# Designing a nanobody against a bacterial helix-turn-helix protein

The target is a bacterial helix-turn-helix domain-containing protein.

Target sequence: MEIKDIIKHIHCYMELQNNAERITQEDMAKRIGISKRAYSEYYRGNNKPLGMKVLLRMLNKLTNDEIIKIVRMWQEDETRGRKREKKEKII

Starting nanobody, numbered sequentially along the chain: QVQLQESGGGLVEAGGSLRLSCLGSGLSSNFRLVGWFRQAPGKEREFVASIFIKSGSTNYADSVKGRFTISRDNAKNTVYLQMSSLKPEDTAVYYCAGDHRDIGWVWGQGTQVTVSS

This is the structural model for those sequences.
Amino acid sequence: MEIKDIIKHIHCYMELQNNAERITQEDMAKRIGISKRAYSEYYRGNNKPLGMKVLLRMLNKLTNDEIIKIVRMWQEDETRGRKREKKEKII
Amino acid sequence: QVQLQESGGGLVEAGGSLRLSCLGSGLSSNFRLVGWFRQAPGKEREFVASIFIKSGSTNYADSVKGRFTISRDNAKNTVYLQMSSLKPEDTAVYYCAGDHRDIGWVWGQGTQVTVSS
Repeated sequence: MEIKDIIKHIHCYMELQNNAERITQEDMAKRIGISKRAYSEYYRGNNKPLGMKVLLRMLNKLTNDEIIKIVRMWQEDETRGRKREKKEKII
Repeated sequence: QVQLQESGGGLVEAGGSLRLSCLGSGLSSNFRLVGWFRQAPGKEREFVASIFIKSGSTNYADSVKGRFTISRDNAKNTVYLQMSSLKPEDTAVYYCAGDHRDIGWVWGQGTQVTVSS
């Protein structure tokens, strides 16, 4: 799982909250409190590190259940990767 | 042309059950997320439930938690909303909506659910 995948899922959840209507990247950036250019770079996955404060701002726009789903998606992806690495080892 | 079609609406007594279906060409392959919304007369449209098609991860509005279950059958390109313990306040037009990777949000025409007391 890449950072852009997390950003896109958060964007999707906020559009659900917006009655399944498009939220532009500009409006999204405004709601989160970052520049449009910064949000666009996160969204496209242009190797920009995601700051902890920005992540927390994004999560605070979500419902409790949505926050849990995002975090659990990341955890499950890491666990699957570790199992694949162990499985490739002989013994 | 991508379209979503709801079915399964109708009249049901309070405490009863009903299953709605949302069918869409390419639903299992081209949609990231599909959700159900509802709109009662004179009220704003509200979120009911959603499912991420690939992972199966679900989300519910507080008003329907424990009573409604969203699910998908990817082989049939269909998303379901199983409604149980229905109340008169669940009376609404139910809409299926999905986030299509290429097009954005796609909406169905809606199906009426009426819960009598």

All structures and binding outcomes here are computed predictions, not measurements.

1. The starting nanobody is the first template, the running best against which a variant is compared. Its Leu33, in CDR1, packs on target Leu16. Is predicted binding lower or higher after L33M? Result: Neither; it is essentially the same, and the template stays. Met33 also reaches target Cys12 and Tyr13, but binder Asn59 loses its hydrogen bond to target Glu66, which may offset the gain.

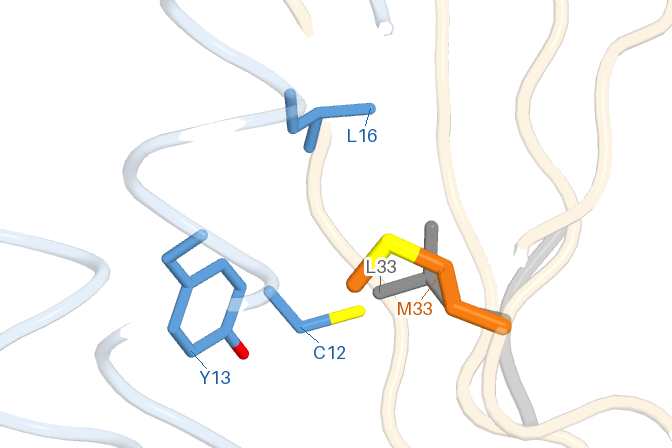
L33M beside target Cys12, Tyr13 and Leu16, with the old side chain gray, the new one orange and target residues blue. Here and below, any dashes link polar atoms that lie close in one sampled model; the text follows the consensus of the predictions, so the two can differ.

2. Binder Asp99, in CDR3, sits near the like charge of target Glu15. How would predicted binding shift with D99W? Result: It would probably not shift, so the template stands. Trp99 hydrogen-bonds to Glu15, and binder Arg32 meets target Cys12. However, Arg32 also nears the positive target Lys8 and the Asn59 bond disappears, so the effects may cancel.

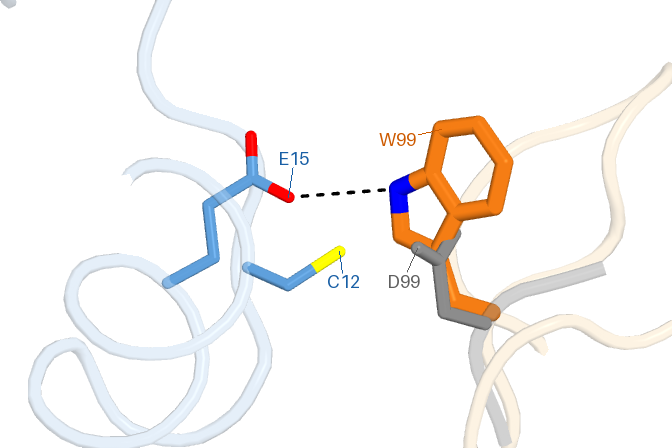
D99W with target Cys12 and Glu15.

3. Could L33I, replacing the binder leucine that rests on target Leu16, boost predicted affinity? Result: Yes, it likely does, and this variant becomes the template. Ile33 and binder Arg32 both pack on target Cys12, and Ile33 keeps Leu16, although binder Ser50 and Asn59 lose contacts. Methionine reached Cys12 without benefit, so the branched shape may matter more than the contact itself.

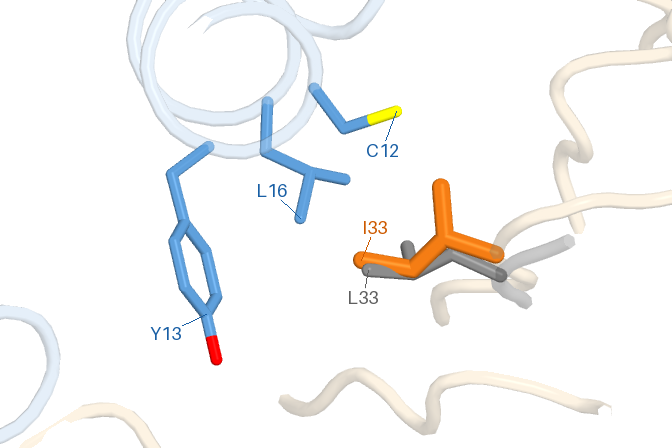
L33I with target Cys12, Tyr13 and Leu16.

4. Binder Phe52, in CDR2, lies against target His9, Cys12 and Tyr13. Is predicted binding lower or higher after F52V? Result: Far lower, and the change is dropped. No reliable pose emerges. Valine is hydrophobic but probably too small to cover this stretch of helix.

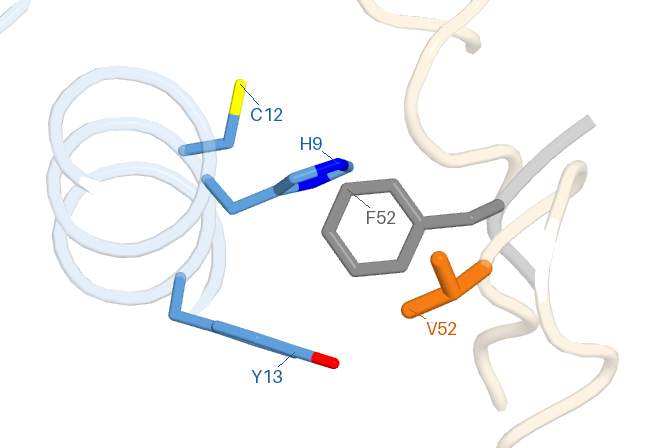
F52V with target His9, Cys12 and Tyr13.

5. Binder Trp105, in CDR3, hydrogen-bonds to target Glu15 and packs on Glu15, Leu16, Ala20 and Glu21. How would predicted binding shift with W105F? Result: It would likely weaken greatly, so tryptophan stays. The variant cannot be placed with confidence. Phenylalanine lacks both the indole NH and the breadth of tryptophan, and either loss could matter.

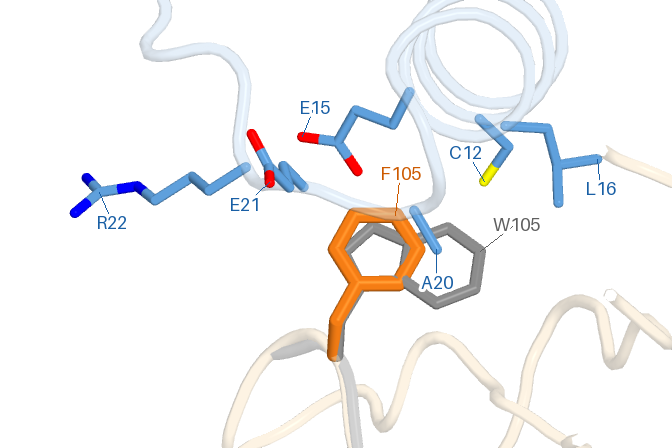
W105F laid onto the template's pose, with target Cys12, Glu15, Leu16, Ala20, Glu21 and Arg22.

6. Could F52T, at the binder ring covering target His9, Cys12 and Tyr13, boost predicted affinity? Result: No, it likely reduces it sharply and is discarded. The binding mode is uncertain. Threonine is about as small as valine, and its hydroxyl apparently cannot make up for the missing ring.

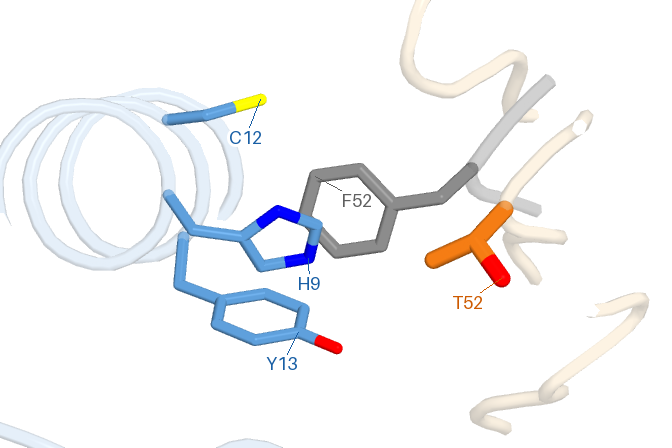
F52T with target His9, Cys12 and Tyr13.

7. Binder Ile33 packs on target Cys12 and Leu16. In CDR2, the backbone of Thr58 hydrogen-bonds to target Lys69, and Asn59 grazes target Asp65 and Glu66. Is predicted binding lower or higher after I33L+T58L+N59G? Result: Lower, and the template is unchanged. Without a dependable pose or separate tests on this template, no single change can be blamed.

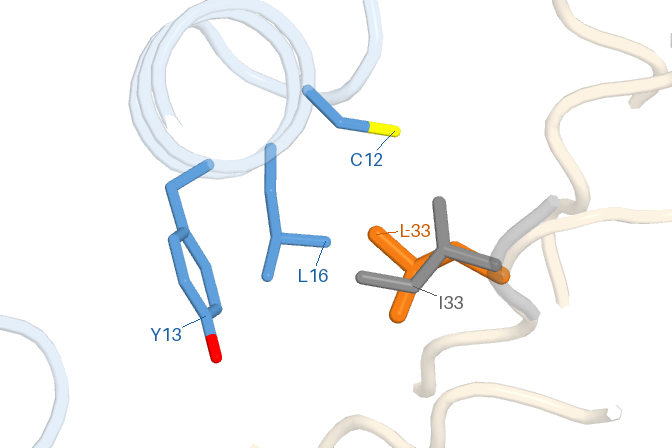
I33L, one change in this variant, with target Cys12, Tyr13 and Leu16.

8. How would predicted binding shift if the binder took on F52H, changing the ring that faces target His9, Cys12 and Tyr13? Result: It would likely weaken greatly, so Phe52 remains. No convincing complex forms. Histidine is aromatic but smaller and more polar, which, with valine and threonine, suggests that this patch needs a large nonpolar face.

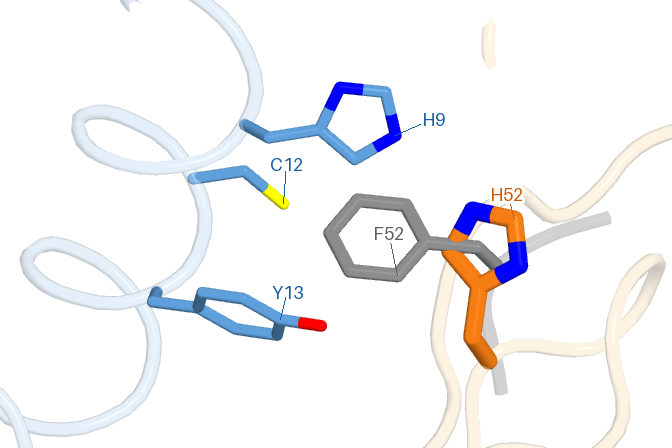
F52H with target His9, Cys12 and Tyr13.

9. Binder Ser57, in CDR2, only brushes target Tyr13 and Lys69. Could S57I boost predicted affinity? Result: Yes, it likely does, and the change joins the template. Ile57 packs on target Lys69 and Met73. Lysine's hydrocarbon stem and methionine's side chain plausibly offer a greasy surface that serine could not use.

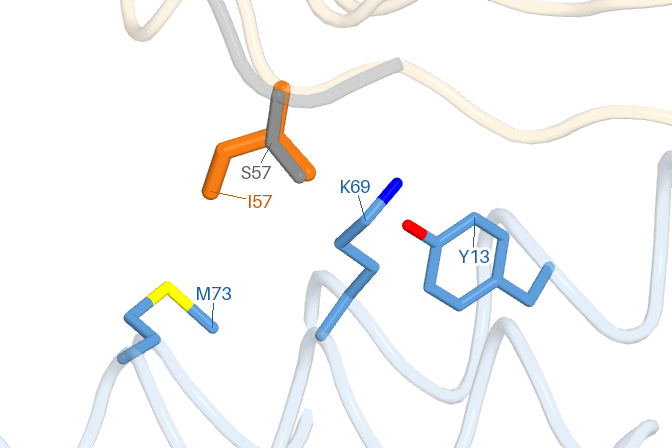
S57I with target Tyr13, Lys69 and Met73.

10. Binder Ser50, in CDR2, makes slight contact with target Tyr13 and Leu16. Is predicted binding lower or higher after S50R? Result: Far lower, and serine is kept. No trustworthy pose is found. A long, charged arginine probably cannot fit into this largely nonpolar part of the interface.

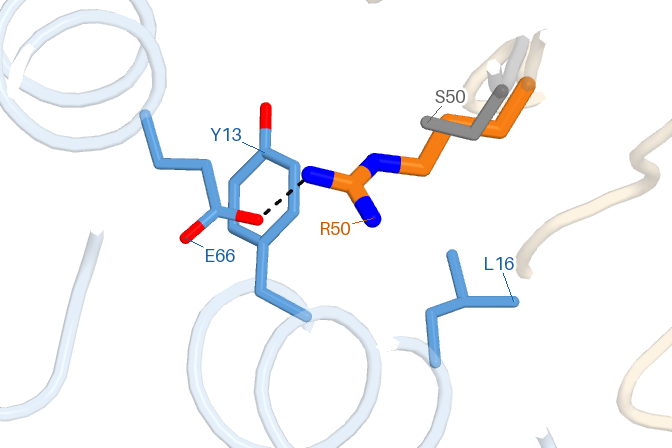
S50R with target Tyr13, Leu16 and Glu66.

11. Binder Lys54, in CDR2, has no lasting target contact, Ile57 rests on target Lys69 and Met73, and Trp105 spans target Glu15, Leu16, Ala20 and Glu21. How would predicted binding shift with K54R+I57S+W105F? Result: It would likely weaken greatly, leaving the template as it is. The pose is unresolved. W105F was damaging alone and I57S undoes a gain, so little can be inferred about K54R.

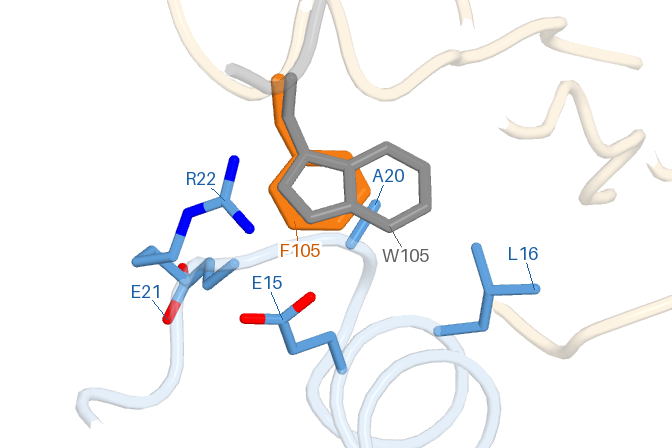
W105F, one change in this variant, with target Glu15, Leu16, Ala20, Glu21 and Arg22.

12. In CDR1, binder Arg32 packs on target Cys12, and Ile33 on Cys12 and Leu16, while His100 in CDR3 has no regular partner. Could R32K+I33L+H100N boost predicted affinity? Result: Yes, it likely does, and all three changes enter the template. Lys32 lies near the like charge of target Arg22, Leu33 touches only Leu16, and Asn100 has no steady contact. Elsewhere, binder Ser50 regains target Leu16, Phe52 reaches target Ile91, and Asn59 hydrogen-bonds to target Tyr13. The benefit may come from this resettling, but no one change can be credited.

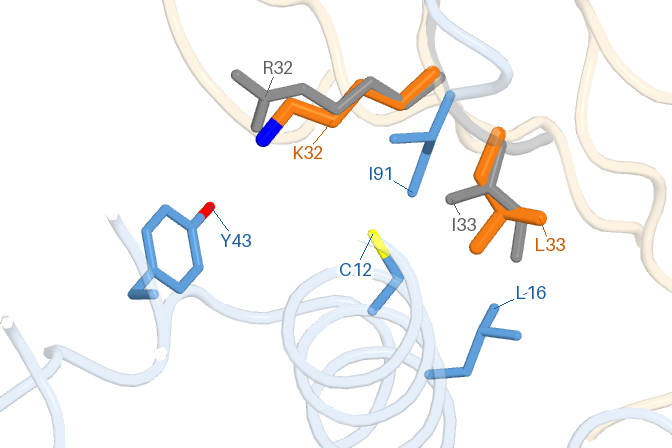
I33L and R32K with target Cys12, Leu16, Tyr43 and Ile91.

13. Binder Asn59 now hydrogen-bonds to target Tyr13 and Asp65 and packs on Tyr13. In CDR3, Gly104 skims target Arg22, and Trp105 holds target Glu15 and nearby residues. Is predicted binding lower or higher after N59R+G104D+W105F? Result: Far lower, and none is adopted. There is no credible pose. W105F could account for this, leaving the other changes unjudged.

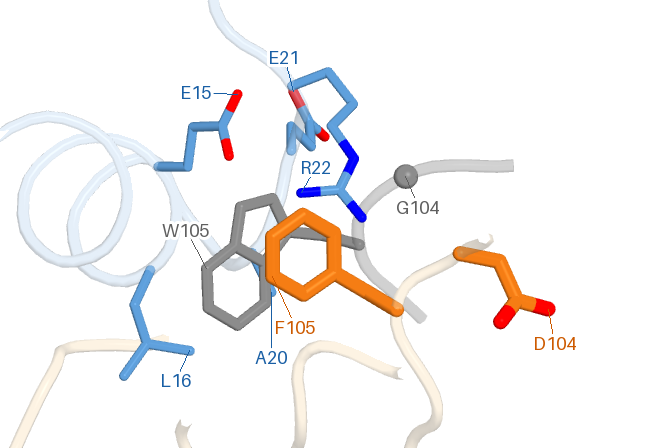
W105F and G104D with target Glu15, Leu16, Ala20, Glu21 and Arg22.

14. How would predicted binding shift with G104Q, at the binder glycine that just touches target Arg22? Result: It would likely weaken, so glycine stays. Gln104 finds no stable partner. Binder Arg45 and Asp102 gain hydrogen bonds to target Asn19 and Tyr43, respectively, but binder Arg101 leaves target Lys89 and Ile91. Glycine may permit a loop shape that glutamine disturbs.

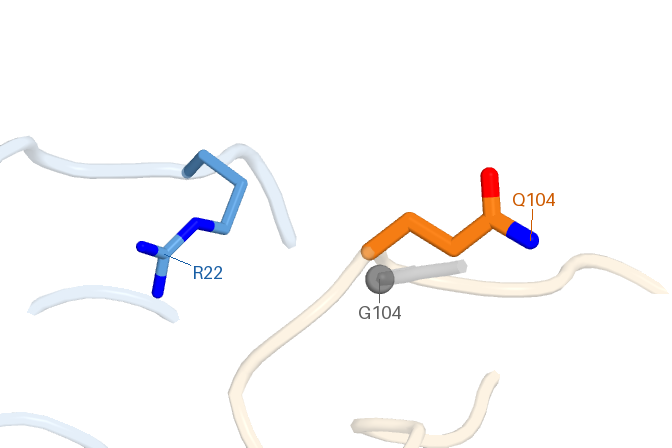
G104Q with target Arg22.

15. Binder Arg101, in CDR3, hydrogen-bonds to the backbone of target Ile91 and lies near the like charge of target Lys89. Could R101D boost predicted affinity? Result: No, it likely reduces it greatly and is set aside. Asp101 does not pair with Lys89 or hold any other target residue, and binder Phe52 loses Ile91. Arginine's reach and hydrogen-bond donors seem to outweigh the repulsion.

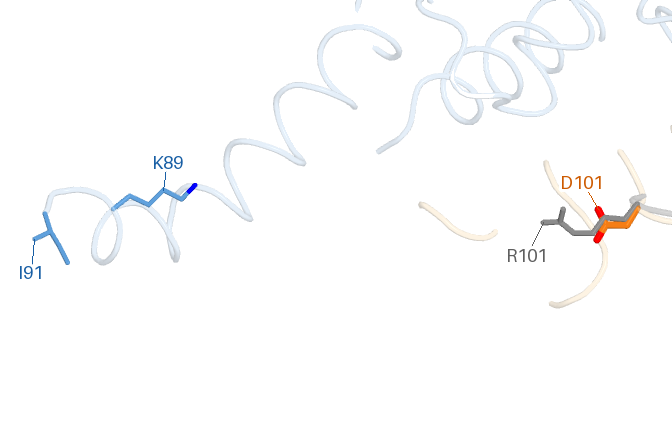
R101D with target Lys89 and Ile91.

16. In the current template, binder Trp105 still bonds to target Glu15 and packs from there to Leu16, Ala20 and Glu21. Is predicted binding lower or higher after W105F alone? Result: Far lower, and Trp105 is retained. Again the pose is undetermined, suggesting that gains elsewhere have not reduced the dependence on the indole.

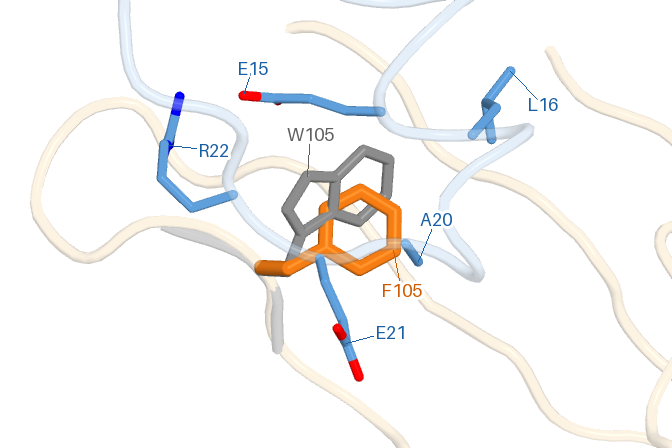
W105F laid onto the template's pose, with target Glu15, Leu16, Ala20, Glu21 and Arg22.

17. Binder Ile57 packs on target Lys69 and Met73. How would predicted binding shift with I57T? Result: It would likely weaken, so isoleucine stays. Thr57 keeps both partners, and binder Leu33 and Phe52 gain target Cys12 and Met73, respectively. But Phe52 loses target Ile91, and binder Asn59 loses its hydrogen bonds. Like serine, threonine is probably too small and polar here.

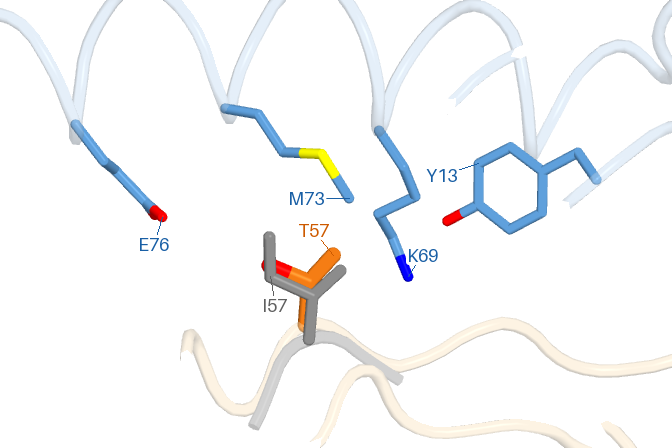
I57T with target Tyr13, Lys69, Met73 and Glu76.

18. Binder Asn100, in CDR3, makes no persistent target contact. Could N100Y boost predicted affinity? Result: No, it likely reduces it greatly and is not kept. Tyr100 has no steady partner either, so its own contacts do not explain the drop. Binder Lys32, Leu33 and Asn59 gain packing, while the Ser50, Phe52 and Asn59 contacts acquired in variant 12 vanish. The bulky ring may reshape the loop.

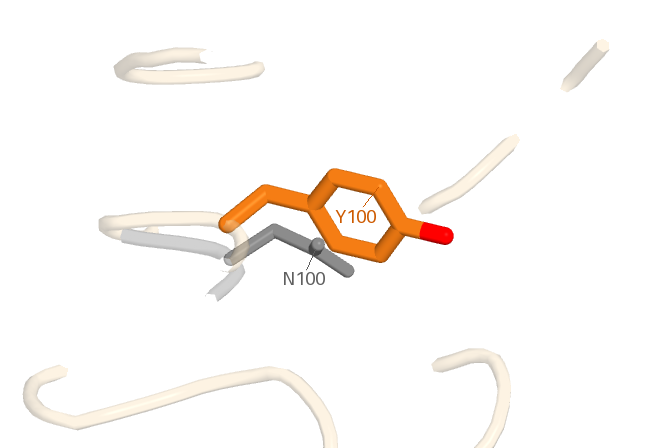
N100Y, with no target residue close enough to be drawn.

The best design overall is variant 12, which differs from the start by R32K+S57I+H100N. It is predicted to bind far better than the starting nanobody, with moderate confidence in the modelled interface.

Final sequence: QVQLQESGGGLVEAGGSLRLSCLGSGLSSNFKLVGWFRQAPGKEREFVASIFIKSGITNYADSVKGRFTISRDNAKNTVYLQMSSLKPEDTAVYYCAGDNRDIGWVWGQGTQVTVSS

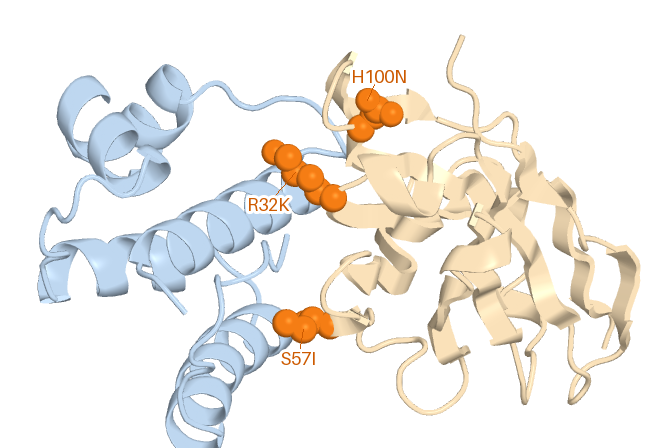
The final complex, with the target pale blue, the binder pale orange and side chains that differ from the start as orange spheres.

The predictions favor an interface carried by two large aromatic binder residues: Phe52 over target His9, Cys12 and Tyr13, and Trp105 across target Glu15, Leu16, Ala20 and Glu21. Target Leu16 is further enclosed by binder Phe37, Phe47, a small residue at 50 and an aliphatic one at 33, where leucine and isoleucine each suit a different template.

Around this core, they favor hydrophobic Ile57 against target Lys69 and Met73, Arg101 reaching the target's terminal Ile91, and glycine at binder position 104. Binder Asn59 and Lys65 supply polar contacts with target Asp65, though their individual worth is untested.

The changes to avoid are smaller or more polar side chains at binder positions 52 and 57, phenylalanine at 105, arginine at 50, aspartate at 101, glutamine at 104 and tyrosine at 100. Removing a nearby like charge is not enough by itself, as neither D99W nor R101D improves predicted binding.